# Reading a nanobody interface on an Oryzias galectin

The target is a galectin from the fish Oryzias, possibly a single domain of it, and the binder is a 120-residue nanobody. The site combines beta strands with neighbouring loops.

Target sequence: MAPSMAIQNMSFRLGQSMAIVGTIKPDAANFSVNIGNNDQNIALHLNPRFDAFGERDTIVCNSQQQGMWQQEVRPGGFCFFRGENFKIIIKLTSTGFVVTLPNGSKICFPNRFNSDKYSFFRFDGDVRIKSFEIY

Starting nanobody: DVQLVESGGGLVQPGGSLRLSCAASGDSVIFNIMGWYRQAPGKQRELVATISSRRRAAYADSVKGRFTISRDNAKNTVYLQMNSLRPEDTAVYYCNAYKWTLTLDDELYWGQGTLVTVSS

Predicted structure:
């Protein structure tokens, strides 16, 4: 999956939130939001799958350490629609990432790296990013 | 300010049906997402169904095939048709409406809830 957008050297720190607004392509198979230290060390891989990797309408979350994927988590709550706009809010908390989904519901993923700051962000797959803000 | 008012709850026998309605008061606001949640005593609030402004619906697995969400954008109203009700569907049902923009001026509103009791 080729990246559609990558951002480096911008800080996402404990207590901050990241707001991401985008458009899902009409024929989307999946997309991902990635927060980490670099291309090989991803603390949060948030991957909504419409029809990809043997999964349908499923959110898959993982982390990647030194290029190796870790244990997948499937928190439920899939609420994405092909061809529509979406907004995701991700907050970095002391217990991990709290993700607010487009319908306002929340899912969680642990901060496996235990870092209080991340500076690498990448958006992959069948999505066009409209705005990105850390606050 | 926007207020959400639920109606249509009540007592029903297992296998029965109810239709919930939730009307948003306030002018000319089209919400990106409207939805229904429920909370049984001693349980966490859970998602039941959501519907986008383009009428694209998503459902919790426990209600698929039995519940249908719909919305009337002109009336700013969301509906939940609940068929084949079971005792485990007993809960207070809340509607919500969520408006978000590119500028972070998000608005999330919750209703006060309507009780649905499915008696055995």
């Amino acid at each position: 999956m080729a990246p559609s957008m990558a951002i480096q050297n911008m800080s996402f720190r404990l207590g901050q939130s990241m707001a991401i607004v985008g458009t899902i392509k009409p024929d989307a198979a999946n997309f991902s939001v990635n927060i980490g230290n670099n291309d090989q060390n991803i603390a949060l891989h948030l991957n909504p799958r419409f029809d990809a990797f043997g999964e349908r309408d499923t959110i898959v979350c993982n982390s990647q350490q030194q290029g190796m994927w870790q244990q997948e988590v499937r928190p439920g709550g899939f609420c994405f629609f092909r061809g529509e706009n979406f907004k995701i809010i991700i907050k970095l908390t002391s217990t991990g990432f709290v993700v607010t989904l487009p319908n306002g519901s929340k899912i969680c993923f642990p901060n496996r790296f235990n870092s209080d700051k991340y500076s690498f962000f990448r958006f992959d797959g069948d999505v066009r990013i409209k705005s990105f803000e850390i606050y | 300010d926007v207020q959400l008012v639920e109606s249509g709850g009540g007592l029903v026998q297992p296998g029965g049906s109810l239709r919930l309605s939730c009307a948003a008061s306030g002018d000319s606001v089209i919400f990106n997402i409207m939805g229904w949640y429920r909370q049984a005593p001693g349980k966490q609030r859970e998602l039941v169904a959501t519907i986008s402004s383009r009428r694209r619906a998503a459902y919790a697995d426990s209600v698929k095939g039995r519940f249908t969400i719909s919305r009337d954008n002109a009336k700013n109203t969301v509906y939940l048709q609940m068929n084949s009700l079971r005792p485990e569907d007993t809960a207070v049902y809340y509607c919500n409406a969520y408006k978000w923009t590119l500028t972070l001026d998000d608005e999330l509103y919750w209703g006060q809830g309507t009780l649905v009791t499915v008696s055995s």

Numbering runs sequentially along each chain, with no antibody scheme. Every structure and binding effect described here was computed, and none was measured.

Initially, the nanobody's CDR2 met the target's F81–E84 stretch. CDR1 touched target F81 and N103, while CDR3 reached the P102–G104 turn and the strands carrying V21, K87 and Y135. All substitutions were made in the nanobody, each candidate starting from the running best.

## 1. D106N

D106N, in CDR3, left predicted binding about the same. The aspartate's salt bridge with target K87 became a hydrogen bond from asparagine, suggesting that the charge was dispensable. The starting design remained the running best.

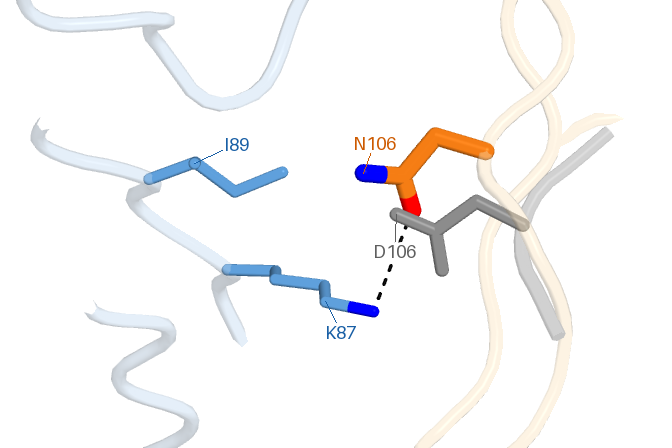
D106N beside target K87 and I89, with the old side chain gray, the new one orange and target residues blue. Dashes in these pictures mark polar contacts in a single prediction; the description keeps to bonds found in a majority of the models.

## 2. L102I and D106H

Pairing L102I with D106H in CDR3 produced a predicted gain. Isoleucine kept the leucine's contact with target V21 and also reached K130 and S131. Histidine gave up the salt bridge to target K87 and lay against I89, while binder D105 gained a backbone hydrogen bond to K87. Broader packing may have helped, though neither substitution can be credited alone. Both entered the running best.

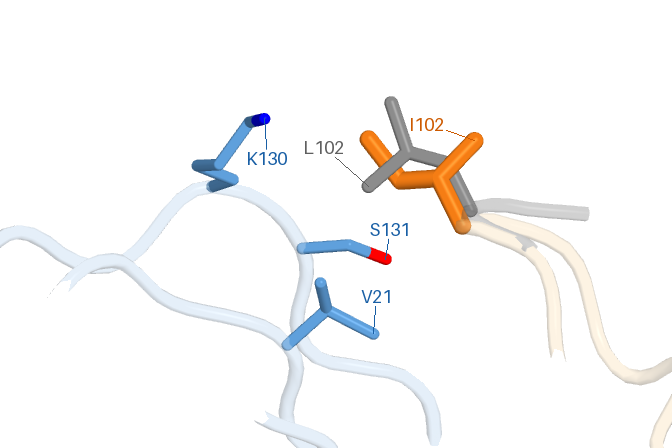
L102I with target V21, K130 and S131.

## 3. Y98M and I102T

Y98M and I102T, both in CDR3, brought a predicted loss. Methionine only grazed the target's P102–G104 turn, where tyrosine had rested. Threonine, smaller and more polar than isoleucine, left target V21, K130 and S131 and made a backbone hydrogen bond to K87. Either loss of packing could have been responsible, and neither substitution was kept.

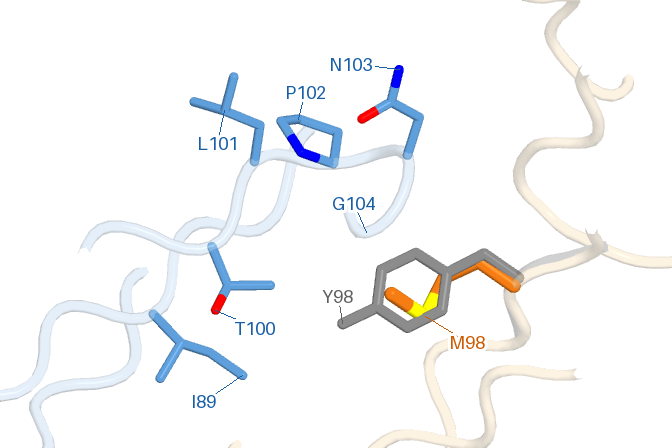
Y98M with target I89 and T100–G104.

## 4. A57K

With A57K in CDR2, the prediction hardly moved. Alanine and lysine alike only brushed target F81, so this position seemed peripheral. The running best stood.

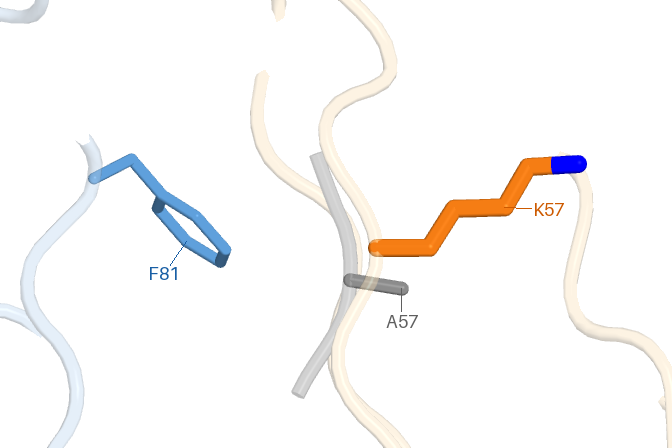
A57K near target F81.

## 5. T101V

T101V, in CDR3, caused a large predicted loss and was dropped. Threonine had hydrogen-bonded to target K87 through its backbone, and the valine candidate could not be placed reliably on the target. Valine has the same backbone, so that contact does not explain the result. The threonine hydroxyl may have supported the loop's shape.

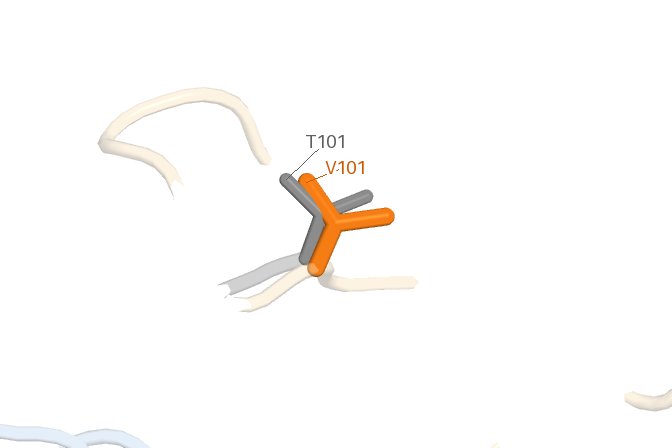
T101V, with no target residue close enough to be drawn.

## 6. L104F

A predicted loss followed L104F in CDR3. Leucine had touched target E133 and Y135, whereas phenylalanine kept only Y135. A flat, rigid ring perhaps fitted this strand less well than a branched chain, and leucine stayed.

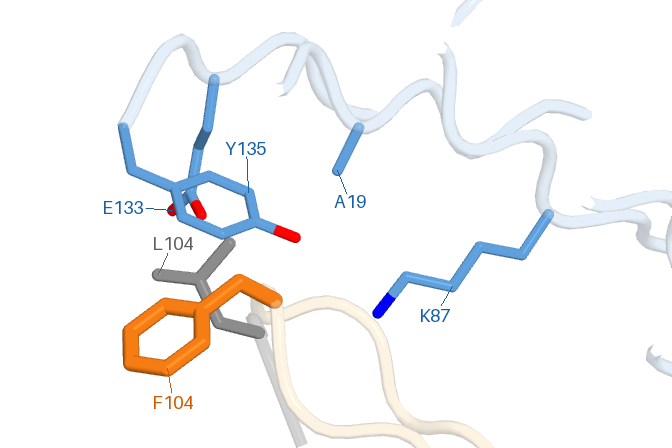
L104F with target A19, K87, E133 and Y135.

## 7. Y98K

Y98K gave a large predicted loss. Tyrosine had covered the target's P102–G104 turn, but with lysine no dependable binding arrangement emerged. A flexible, charged chain was probably a poor replacement for the broad ring, and the running best was unchanged.

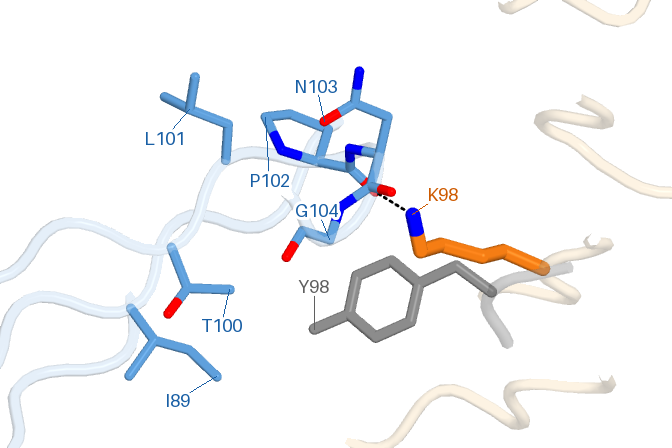
Y98K with target I89 and T100–G104.

## 8. I102G

For I102G, the result was a large predicted loss, leaving the modelled complex uncertain. Glycine removed the side chain that had met target V21, K130 and S131, and it may also have loosened CDR3. Isoleucine was retained.

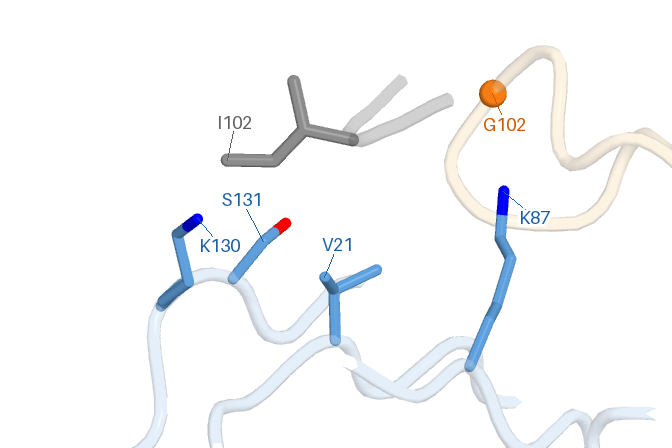
I102G, laid onto the earlier design's pose, with target V21, K87, K130 and S131.

## 9. D105I

D105I, in CDR3, made little predicted difference. Both residues hydrogen-bonded to target K87 through the backbone, which plausibly explains why an acidic side chain could be exchanged for a hydrophobic one. The running best kept aspartate.

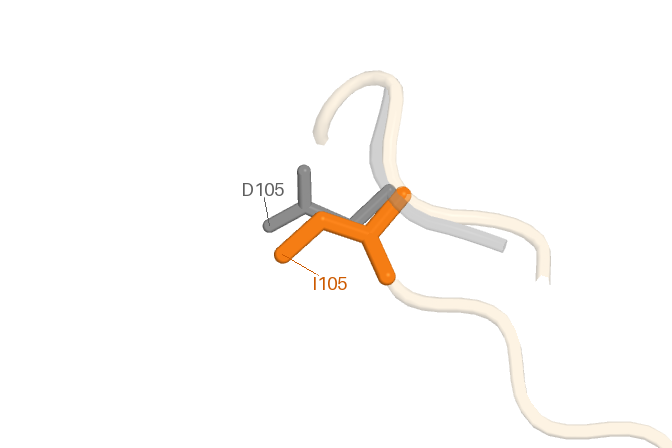
D105I, with no target residue near enough to appear.

## 10. Y98L

Y98L led to a large predicted loss and was set aside. Tyrosine's contact with the target's P102–G104 turn gave way to a complex too uncertain to interpret. Hydrophobicity alone was apparently insufficient at this position.

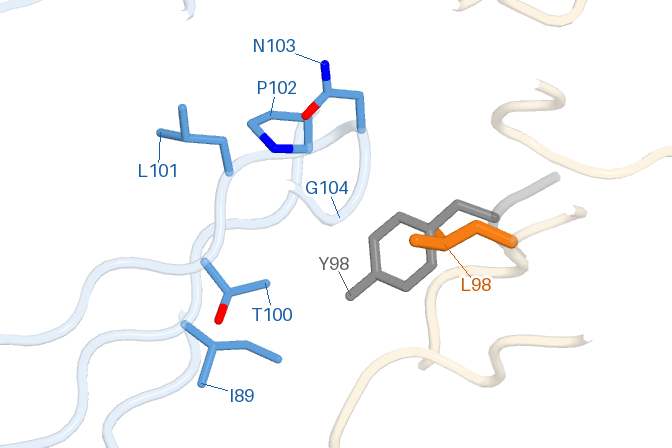
Y98L with target I89 and T100–G104.

## 11. Y98W and T103D

Combining Y98W with T103D in CDR3 resulted in a large predicted loss, with no trustworthy placement of the nanobody. Tryptophan may have been too bulky for the target's P102–G104 turn, or aspartate may have disturbed the backbone hydrogen bond from binder T103 to target K87. The effects could not be separated, and both were discarded.

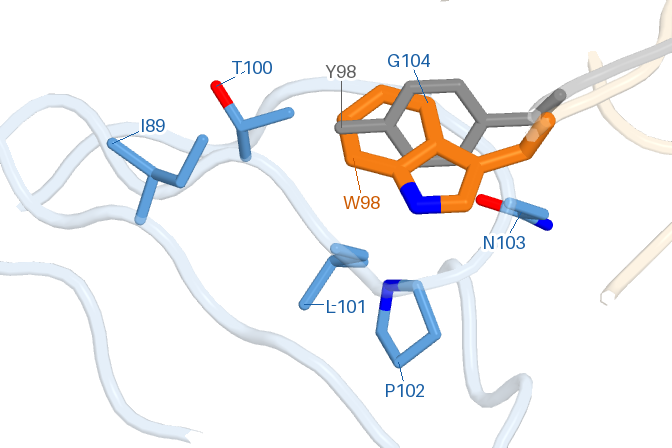
Y98W with target I89 and T100–G104.

## 12. S52R and Y98G

S52R in CDR2, together with Y98G, yielded a large predicted loss. Serine had touched target F81 and hydrogen-bonded to E84, a snug setting that arginine might crowd. Glycine meanwhile removed the ring from the target's P102–G104 turn. The model settled on no reliable complex, the cause remained unresolved, and neither substitution was carried forward.

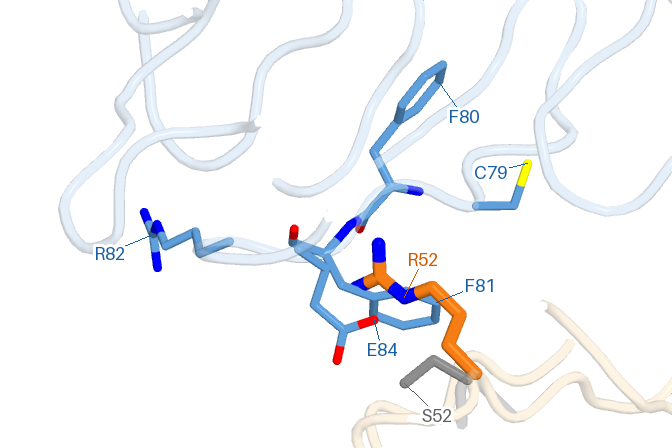
S52R, laid onto the earlier design's pose, with target C79–R82 and E84.

## 13. A58K

A58K, in CDR2, delivered a predicted gain. Alanine had touched only target F81, while lysine also reached F78 and formed a salt bridge with target D57. Binder R56 gained a salt bridge with target E84 as well. Lysine likely suited the spot because its hydrocarbon stem could lie along aromatic rings while its charged tip met an acid. It joined the running best.

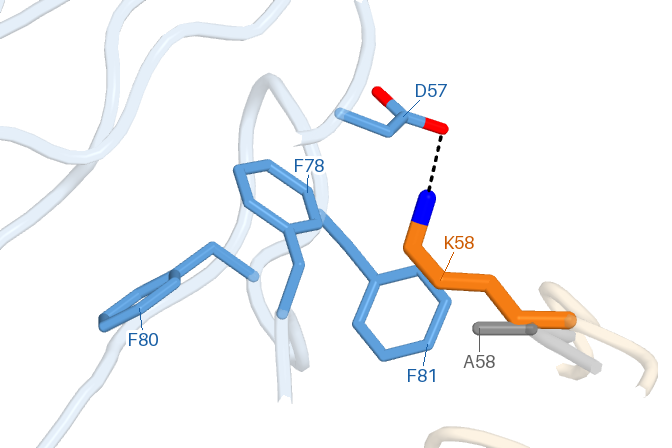
A58K with target D57, F78, F80 and F81.

## 14. I33S

In CDR1, I33S gave a predicted gain and was adopted into the running best. Isoleucine had contacted target F81 and N103, and serine kept only N103. The contacts do not explain the improvement, although a small polar residue may sit more comfortably beside that asparagine.

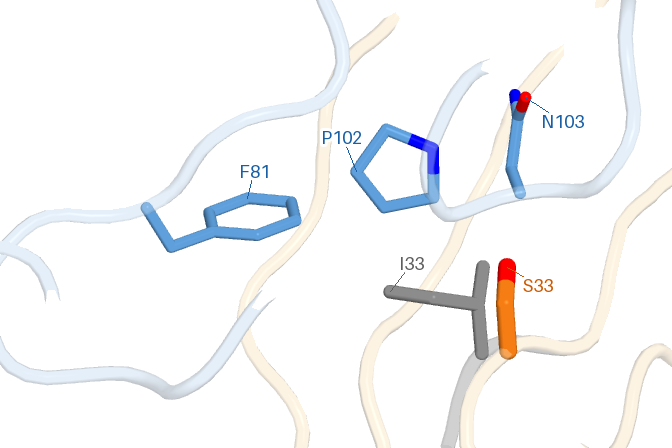
I33S with target F81, P102 and N103.

## 15. Y98H

Y98H incurred a large predicted loss. Histidine still touched target N103 and G104, and it hydrogen-bonded to the backbone of P102. However, binder W100 shifted from target N85 and F86 toward I89 and P102, and binder T101 lost its backbone bond to target K87. The smaller ring seemed to unsettle the rest of CDR3, so tyrosine stayed.

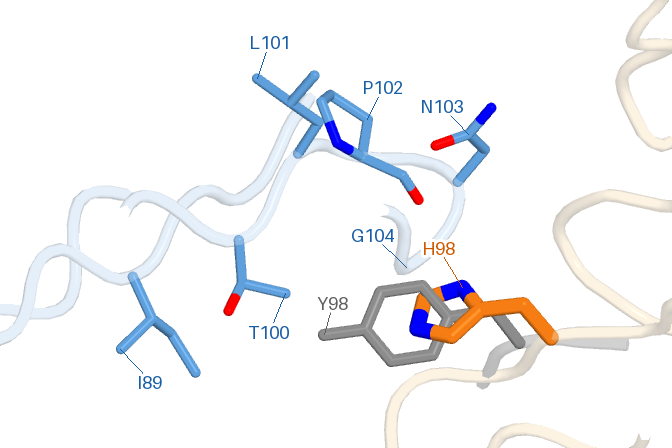
Y98H with target I89 and T100–G104.

## 16. K58A and L104I

Making K58A in CDR2 and L104I in CDR3 left predicted binding roughly level. Alanine lost target D57 and F78 but kept F81, while isoleucine preserved the leucine's contacts with target E133 and Y135. Isoleucine may have offset the missing lysine, or lysine may have mattered less by this stage. The running best retained K58 and L104.

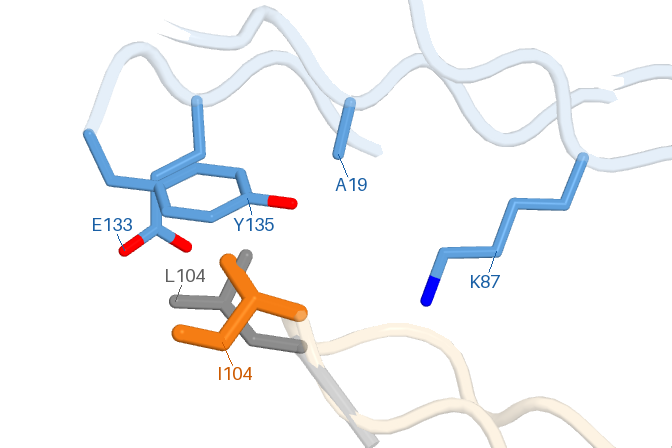
L104I with target A19, K87, E133 and Y135.

## 17. Y98S

Y98S came with a predicted loss and was not kept. Serine replaced the ring's packing against the target's turn with a hydrogen bond to the N103 backbone. Binder I102 lost target S131, binder L104 lost target E133, and the backbone bonds to target K87 rearranged. Serine cost less than lysine, leucine or histidine had, so side-chain size alone did not account for tyrosine's advantage.

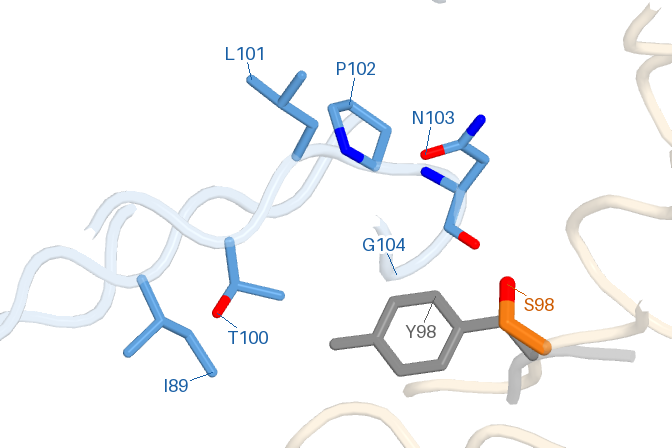
Y98S with target I89 and T100–G104.

## What this target wants from a binder

The best design overall was candidate 14, carrying I33S, A58K, L102I and D106H. It showed a large predicted gain over the start, with a confidently modelled interface.

Final nanobody: DVQLVESGGGLVQPGGSLRLSCAASGDSVIFNSMGWYRQAPGKQRELVATISSRRRAKYADSVKGRFTISRDNAKNTVYLQMNSLRPEDTAVYYCNAYKWTITLDHELYWGQGTLVTVSS

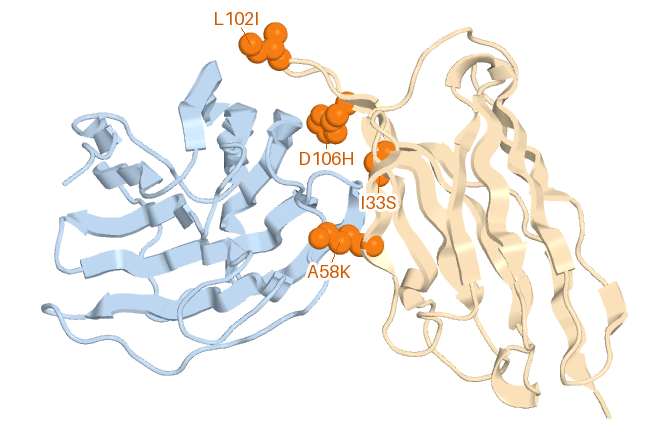
The final complex, with the target pale blue, the binder pale orange and side chains that differ from the start as orange spheres.

In CDR3, the predictions favor tyrosine at binder position 98, against the target's P102–G104 turn, since every candidate that replaced it fared worse. They also favor threonine at 101, a branched hydrophobic residue at 102 beside target V21, and leucine or possibly isoleucine at 104 beside target E133 and Y135. Binder W100, never varied, covered target N85–K87. Target K87 was held by backbone hydrogen bonds from binder T101, T103 and D105, and acidic side chains at 105 and 106 appeared unnecessary.

In the other loops, the predictions favor a small polar residue at binder position 33 and, with some doubt after candidate 16, lysine at 58 to reach target D57, F78 and F81. Binder S52, R54 and R56 supplied polar partners around target E84, though none was tested alone.

The changes to avoid, according to these predictions, are replacing binder Y98, removing the hydroxyl at 101, stripping the side chain from 102 and putting phenylalanine at 104.